# Shaping a minibinder against YtrA

The binder covers a patch of the bacterial transcriptional repressor YtrA where helices and neighboring loops present arginines, lysines, small polar groups and an exposed methionine.

Target sequence: MPPLQCHLDRHSGVPVYRQIVDQVRFQVAAGTLAVGAELPSTRQIAADHGVNPMTVSKAYSELERLGVIERRPGKPSVVAARTPDAREADERQELERALEPAASAIRQLGVDLEVAIDVLRQLLKDS

Starting binder, 65 residues: PPLTARERYDYVFERYARKAAEIADREYERALERNPGVSEDDFQDAMYALYRPRIERLTREELAQ

Folding the sequences together gives this model.
Amino acid sequence: MPPLQCHLDRHSGVPVYRQIVDQVRFQVAAGTLAVGAELPSTRQIAADHGVNPMTVSKAYSELERLGVIERRPGKPSVVAARTPDAREADERQELERALEPAASAIRQLGVDLEVAIDVLRQLLKDS
Amino acid sequence: PPLTARERYDYVFERYARKAAEIADREYERALERNPGVSEDDFQDAMYALYRPRIERLTREELAQ
Repeated sequence: MPPLQCHLDRHSGVPVYRQIVDQVRFQVAAGTLAVGAELPSTRQIAADHGVNPMTVSKAYSELERLGVIERRPGKPSVVAARTPDAREADERQELERALEPAASAIRQLGVDLEVAIDVLRQLLKDS
Repeated sequence: PPLTARERYDYVFERYARKAAEIADREYERALERNPGVSEDDFQDAMYALYRPRIERLTREELAQ
């Protein structure tokens, strides 16, 4: 099973723990981290990415609060099971977050909504 | 399968690191009140440097029991 892959940038203006949270949430919503998949220990993530384990622990605590993972004493954290409604809400929320930069660009360019939709439709076909 | 010795260390360590992270969060909020420009990443690094010896010590002591 591939380890969790994070791309962390201390110069991005986003706190590192938030970057970890957002990337795990996206991978869970996209299905690349399956329900029940074990996450690495906070020490392993810290070592792999050159961050401190307390920052990773903060990220895991936030993921637990959001219901994305279940932390287990003395055992690996796992991706939490979600109801279909909760999964749909998570997917919508992650899509909204992923599209916000594009929405901002569309507003700044003054592009008509139907044109923007057509461009998006074409991008999805070309994948 | 049973946890390896490394895995047992990591998960006990994680429990103490979680407690320290909770303390650090509260202290960061107070630090922001005094200095709104304090970087969260820098603060977390400083707090880990402060708490690391205790986290490691408590982890070893629990595993030795």

All structures and binding effects here are computed rather than measured, and may be mistaken. Each design is compared with the running best, initially the starting binder. Substitutions are always in the binder and carry forward only where stated.

## Around the target's Ser41 and Val16

Is serine in place of Asp10 harmful or helpful to the complex? Harmful, by prediction. This first-helix aspartate hydrogen-bonds to target Ser41 and forms a salt bridge with target Arg43. Serine offers only a hydrogen bond to Arg43, suggesting that the negative charge matters.

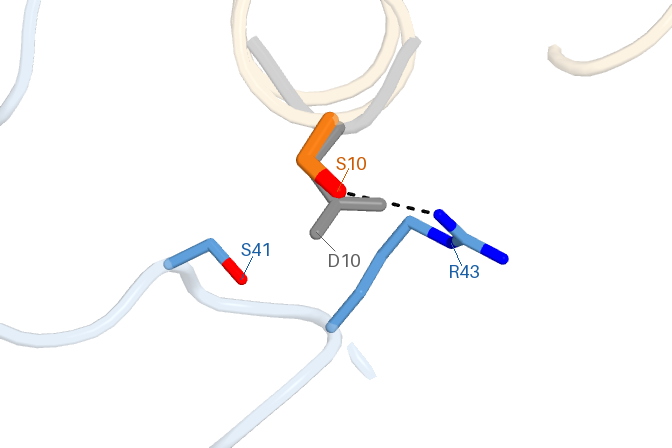
Serine (orange) replaces Asp10 (gray) beside target Ser41 and Arg43 (blue). The close-ups each come from a single predicted structure, whose polar contacts are dashed; the text follows the consensus of the predictions, so the two can differ.

Should I prioritize methionine in place of Arg18, glycine in place of Asp41 and valine in place of Met47? No; predicted binding falls sharply. Arg18 pairs with target Glu64, Asp41 hydrogen-bonds to the backbone of target Val16, and Met47 grazes target Met54. The new design cannot be placed reliably on the target, and no single substitution can be blamed.

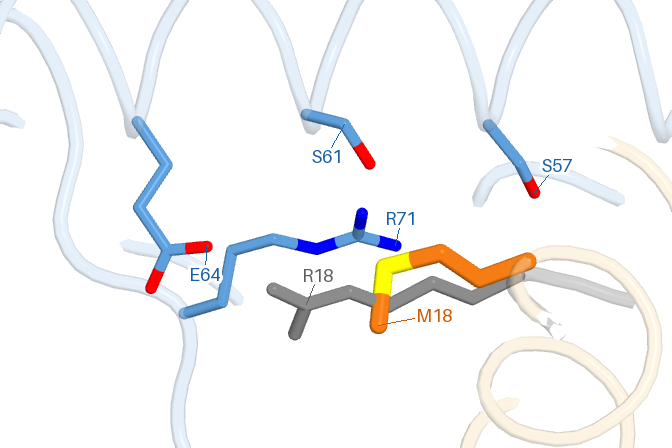
Methionine replaces Arg18 near target Ser61, Glu64 and Arg71.

Would lysine in place of Arg6 disrupt binding? No, modelled binding looks undisturbed. The first-helix arginine sits near the similarly charged target Arg43. Lysine hydrogen-bonds to target Gln44 but remains positive, which may explain why little changes.

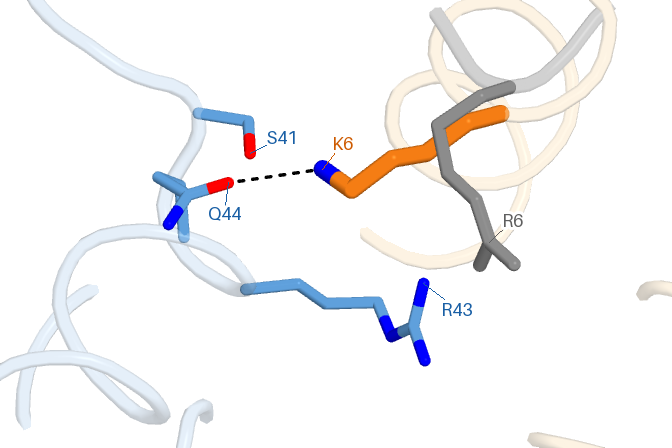
Lysine replaces Arg6 near target Arg43 and Gln44.

Does combining isoleucine in place of Asp10 with tryptophans in place of Tyr11 and Arg18 help or hurt? It is predicted to hurt badly, leaving no dependable bound structure. The side chains that pair with target Arg43 and Glu64 disappear, and a larger ring replaces the tyrosine lying against the target's Gly74–Pro76 loop. Lost charges and added bulk could both contribute.

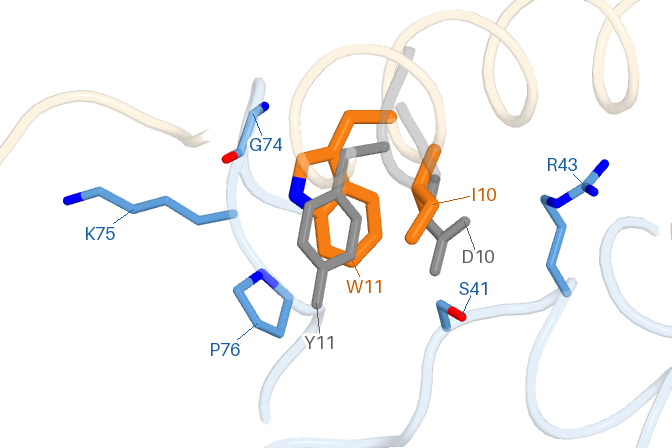
Tryptophan replaces Tyr11 and isoleucine replaces Asp10 near target Ser41, Arg43 and Gly74–Pro76.

Is arginine in place of Asp41 harmful or helpful? Very harmful in the model, which finds no convincing complex. The second-helix aspartate accepts a backbone hydrogen bond from target Val16. Arginine's side chain cannot do that, and its charge may be repelled by target Arg10.

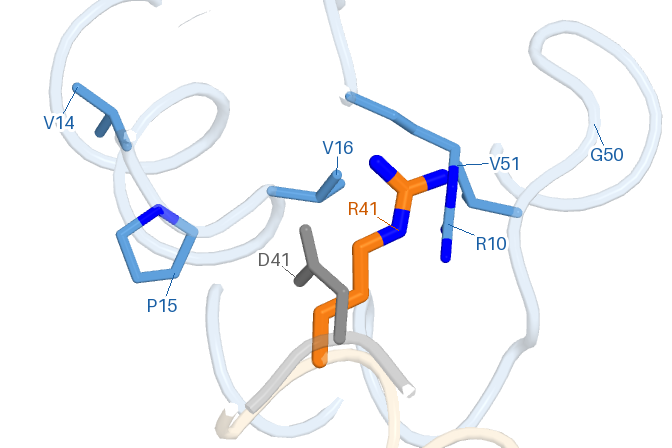
Arginine replaces Asp41 near target Arg10 and Val16, with the variant laid onto the earlier design's pose.

Should I prioritize arginine in place of Tyr11? No; expected binding drops steeply. Tyrosine rests against target Ser41, Gly74, Lys75 and Pro76. Arginine gains a hydrogen bond to the Gly74 backbone but loses Ser41 and Pro76, and its positive charge probably sits poorly beside Lys75.

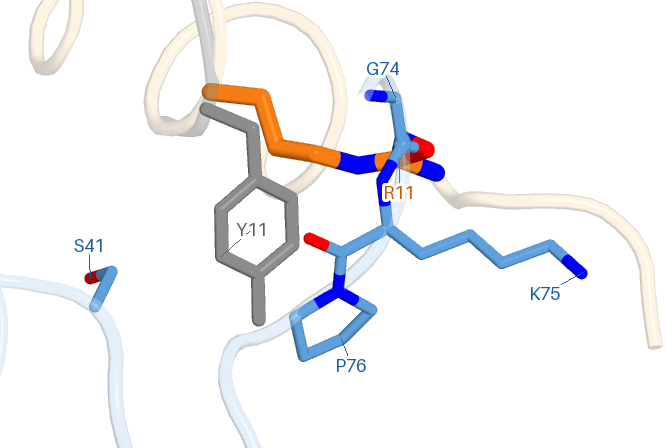
Arginine replaces Tyr11 beside target Ser41 and Gly74–Pro76.

## The target's Thr42 and the flanking loops

Would aspartate in place of Glu14 disrupt binding? No, it enhances predicted binding and joins the running best. On the first helix, glutamate touches target Thr42 and forms a salt bridge with target Arg71. Aspartate gives up that bridge but hydrogen-bonds to both the backbone and side chain of Thr42. The shorter acid seems to have a more suitable reach.

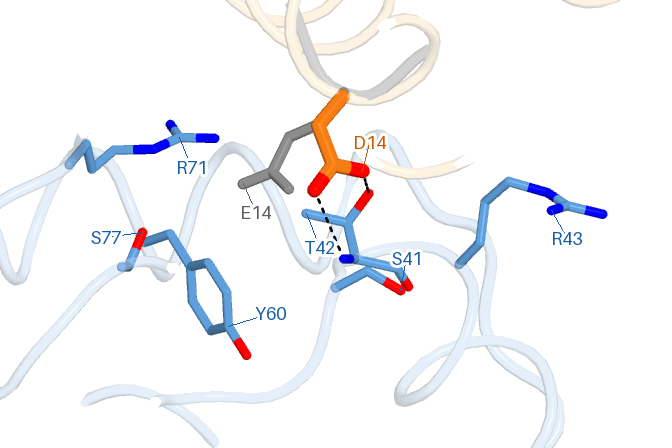
Aspartate replaces Glu14 near target Thr42 and Arg71.

Do arginine in place of Phe13, asparagine in place of Arg18 and tyrosine in place of Met47 help or hurt? Together they hurt computed binding greatly, and the binder's placement becomes uncertain. Phe13 lies against target Arg43 and Pro53, so arginine there could cause repulsion, though this design cannot separate the substitutions' effects.

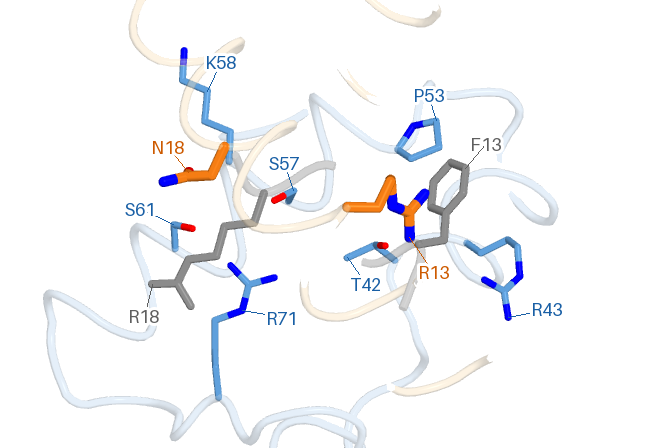
Asparagine replaces Arg18 and arginine replaces Phe13 near target Arg43, Pro53 and Arg71.

Is asparagine in place of Leu3 harmful or helpful? Harmful, as modelled. This loop leucine brushes target Gly74, whereas asparagine makes no lasting contact. Binder Tyr11 also trades target Lys75 and Pro76 for Pro73, so the effect may be indirect.

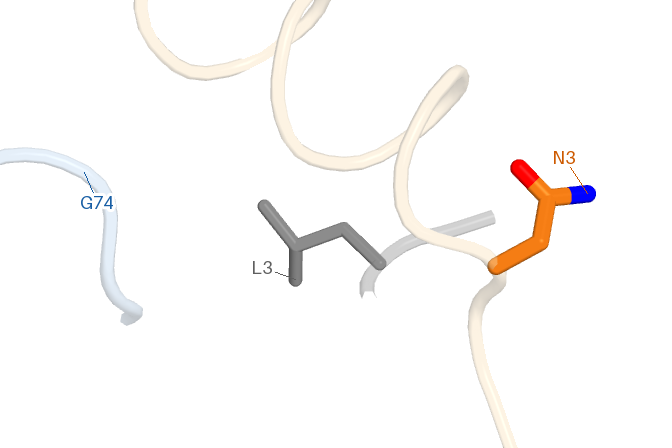
Asparagine replaces Leu3 near target Gly74.

Should I prioritize tyrosine in place of Asp41? No; predicted binding falls. Tyrosine still touches target Val16 but loses the backbone hydrogen bond, while binder Asp42 and Asp45 lose their salt bridges to target Arg10. As with arginine here, a large side chain appears to be a poor substitute for a compact hydrogen-bond acceptor.

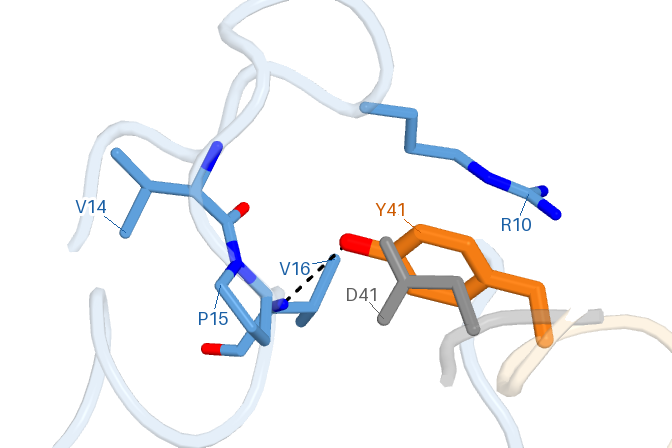
Tyrosine replaces Asp41 near target Arg10, Pro15 and Val16.

## The target's Pro53 and Met54

Would tyrosine in place of Ile55 disrupt binding? Yes, modelled binding weakens. The second-helix isoleucine nestles against target Met54. Tyrosine makes no stable target contact, and binder Tyr51 loses its hold on Met54 too, suggesting that the ring disturbs this hydrophobic cluster.

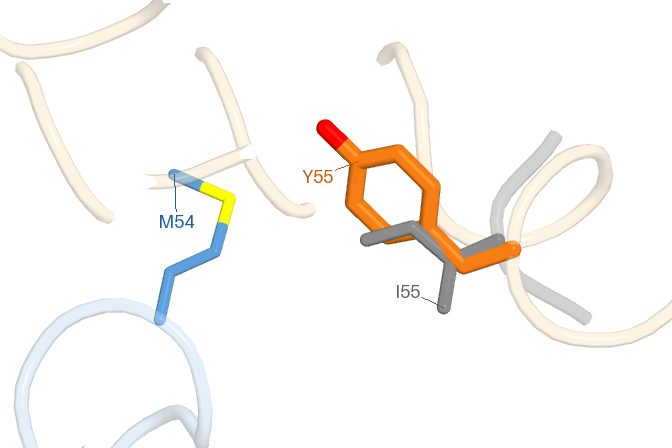
Tyrosine replaces Ile55 near target Met54.

Does phenylalanine in place of Gln44 help or hurt? It helps predicted binding and is carried forward. The binder's glutamine, on the second helix, only skims target Asn52, Met54, Thr55 and Lys58. Phenylalanine settles against Met54 and Lys58, plausibly because its ring suits both methionine and the hydrocarbon stretch of lysine.

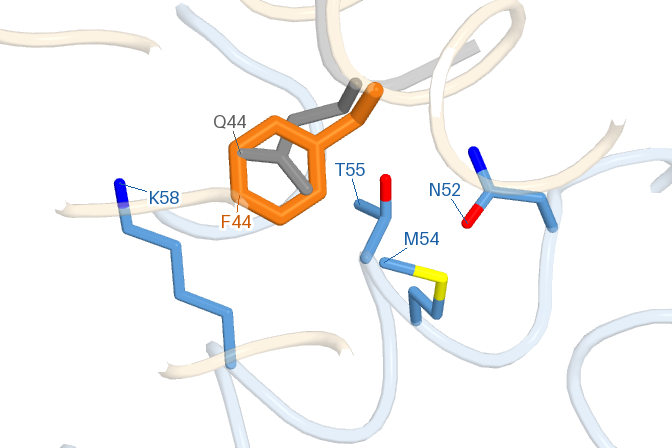
Phenylalanine replaces binder Gln44 near target Met54 and Lys58.

Is valine in place of Phe13 harmful or helpful? Very harmful, by prediction. The first-helix ring spans target Arg43 and Pro53, while valine scarcely reaches Arg43. Binder Asp25 also stops packing against target Lys58. Hydrophobicity alone seems insufficient without the ring's reach and flat face.

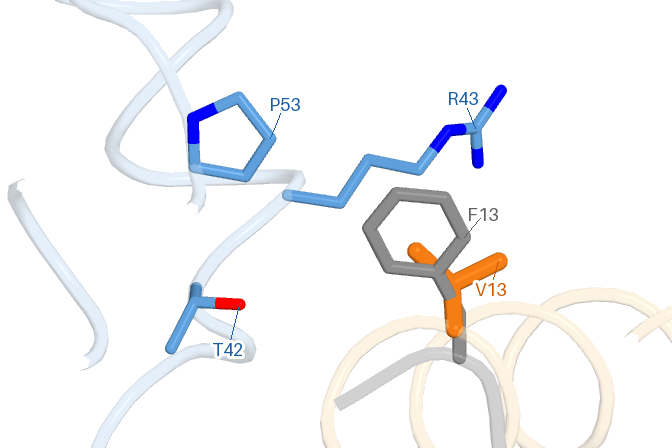
Valine replaces Phe13 near target Arg43 and Pro53.

## Along the binder's first helix and its neighbors

Should I prioritize glutamine in place of Arg18, isoleucine in place of Lys19 and glutamine in place of Met47? Yes; expected binding rises, and all three enter the running best. Gln18 gives up the salt bridge to target Glu64 but still touches target Arg71, now without a like charge. Position 19 makes no lasting target contact before or after, and position 47 still grazes target Met54. Relief of repulsion is plausible, but no substitution is tested alone.

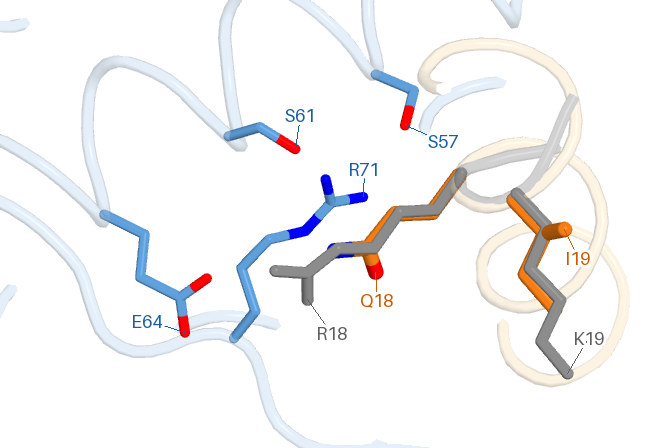
Glutamine replaces Arg18 and isoleucine replaces Lys19, shown with target Glu64 and Arg71.

Would alanine in place of Tyr11, phenylalanine in place of Tyr16 and arginine in place of Glu33 disrupt binding? No, computed binding stays about the same, and the running best stands. Alanine keeps contact with target Gly74 and Lys75 but loses Ser41 and Pro76. Neither of the other positions engages the target steadily, before or after. The ring at 11 looks dispensable in this combination, hinting that arginine's earlier cost comes from its charge or shape.

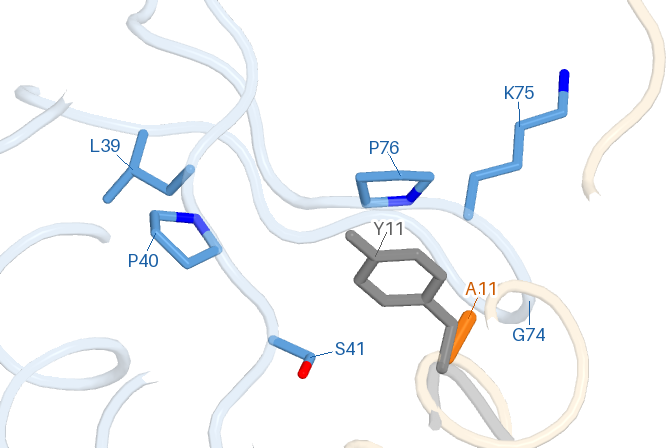
Alanine replaces Tyr11 near target Ser41 and Gly74–Pro76.

Does histidine in place of Asp10, with glutamines in place of Asp42 and Tyr51, help or hurt? It hurts predicted binding severely. Histidine hydrogen-bonds to target Arg43 without the salt bridge, and Gln42 loses the pairing with target Arg10. Gln51 hardly reaches target Met54, which Tyr51 covers, and binder Ile55 loses that contact too. Any of these losses could contribute.

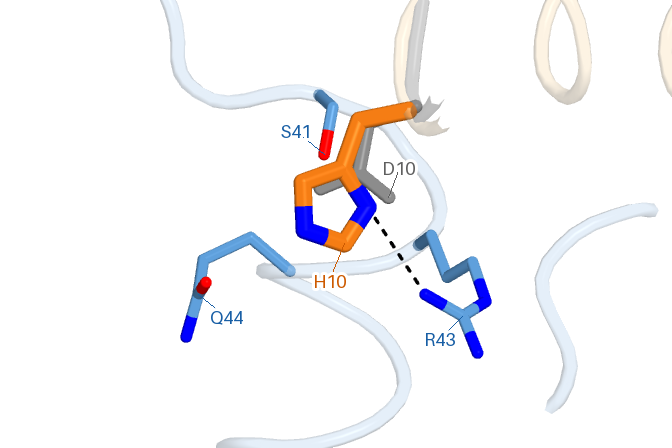
Histidine replaces Asp10 near target Ser41 and Arg43.

Is glutamate in place of Ala24 harmful or helpful? Harmful, in the model. Glutamate presses against target Met54, which alanine only brushes, but binder Ile55 loses Met54 and binder Asp42 loses its bridge to target Arg10. A longer, charged side chain may intrude on the hydrophobic cluster.

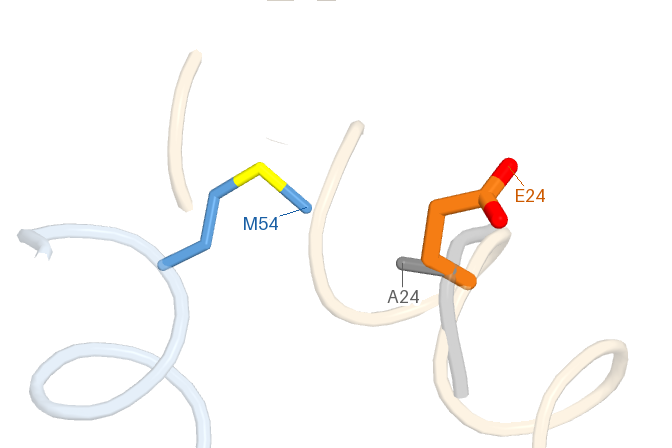
Glutamate replaces Ala24 near target Met54.

## The whole interface

The best design overall carries Asp14, Gln18, Ile19, Phe44 and Gln47. It is predicted to bind far better than the starting binder, with a confidently modelled interface.

Final sequence: PPLTARERYDYVFDRYAQIAAEIADREYERALERNPGVSEDDFFDAQYALYRPRIERLTREELAQ

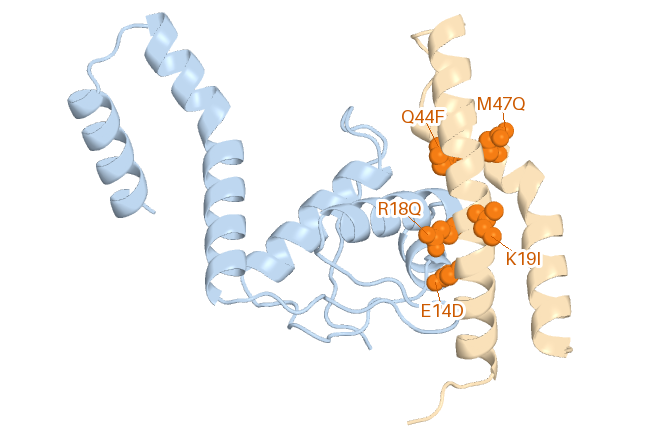
The final complex shows the target in pale blue and the binder in pale orange, with side chains that differ from the start as orange spheres.

What does YtrA want from a binder? The predictions favor short acids at binder positions 10, 14 and 41, facing target Ser41 and Arg43, Thr42, and the Val16 backbone, respectively. Binder Asp42 and Asp45 add salt bridges to target Arg10.

They also favor aromatic rings at binder position 13, against target Arg43 and Pro53, and at 44, which joins binder Tyr48, Tyr51 and Ile55 around target Met54. Neutral glutamine at binder position 18 may suit target Arg71, though the evidence comes from combined substitutions.

In the binder, the predictions argue against arginine at 11 or 41, tyrosine at 41 or 55, a smaller side chain at 13, glutamate at 24 and asparagine at 3. A new contact is a poor bargain when it displaces the packing and charge pairs around it.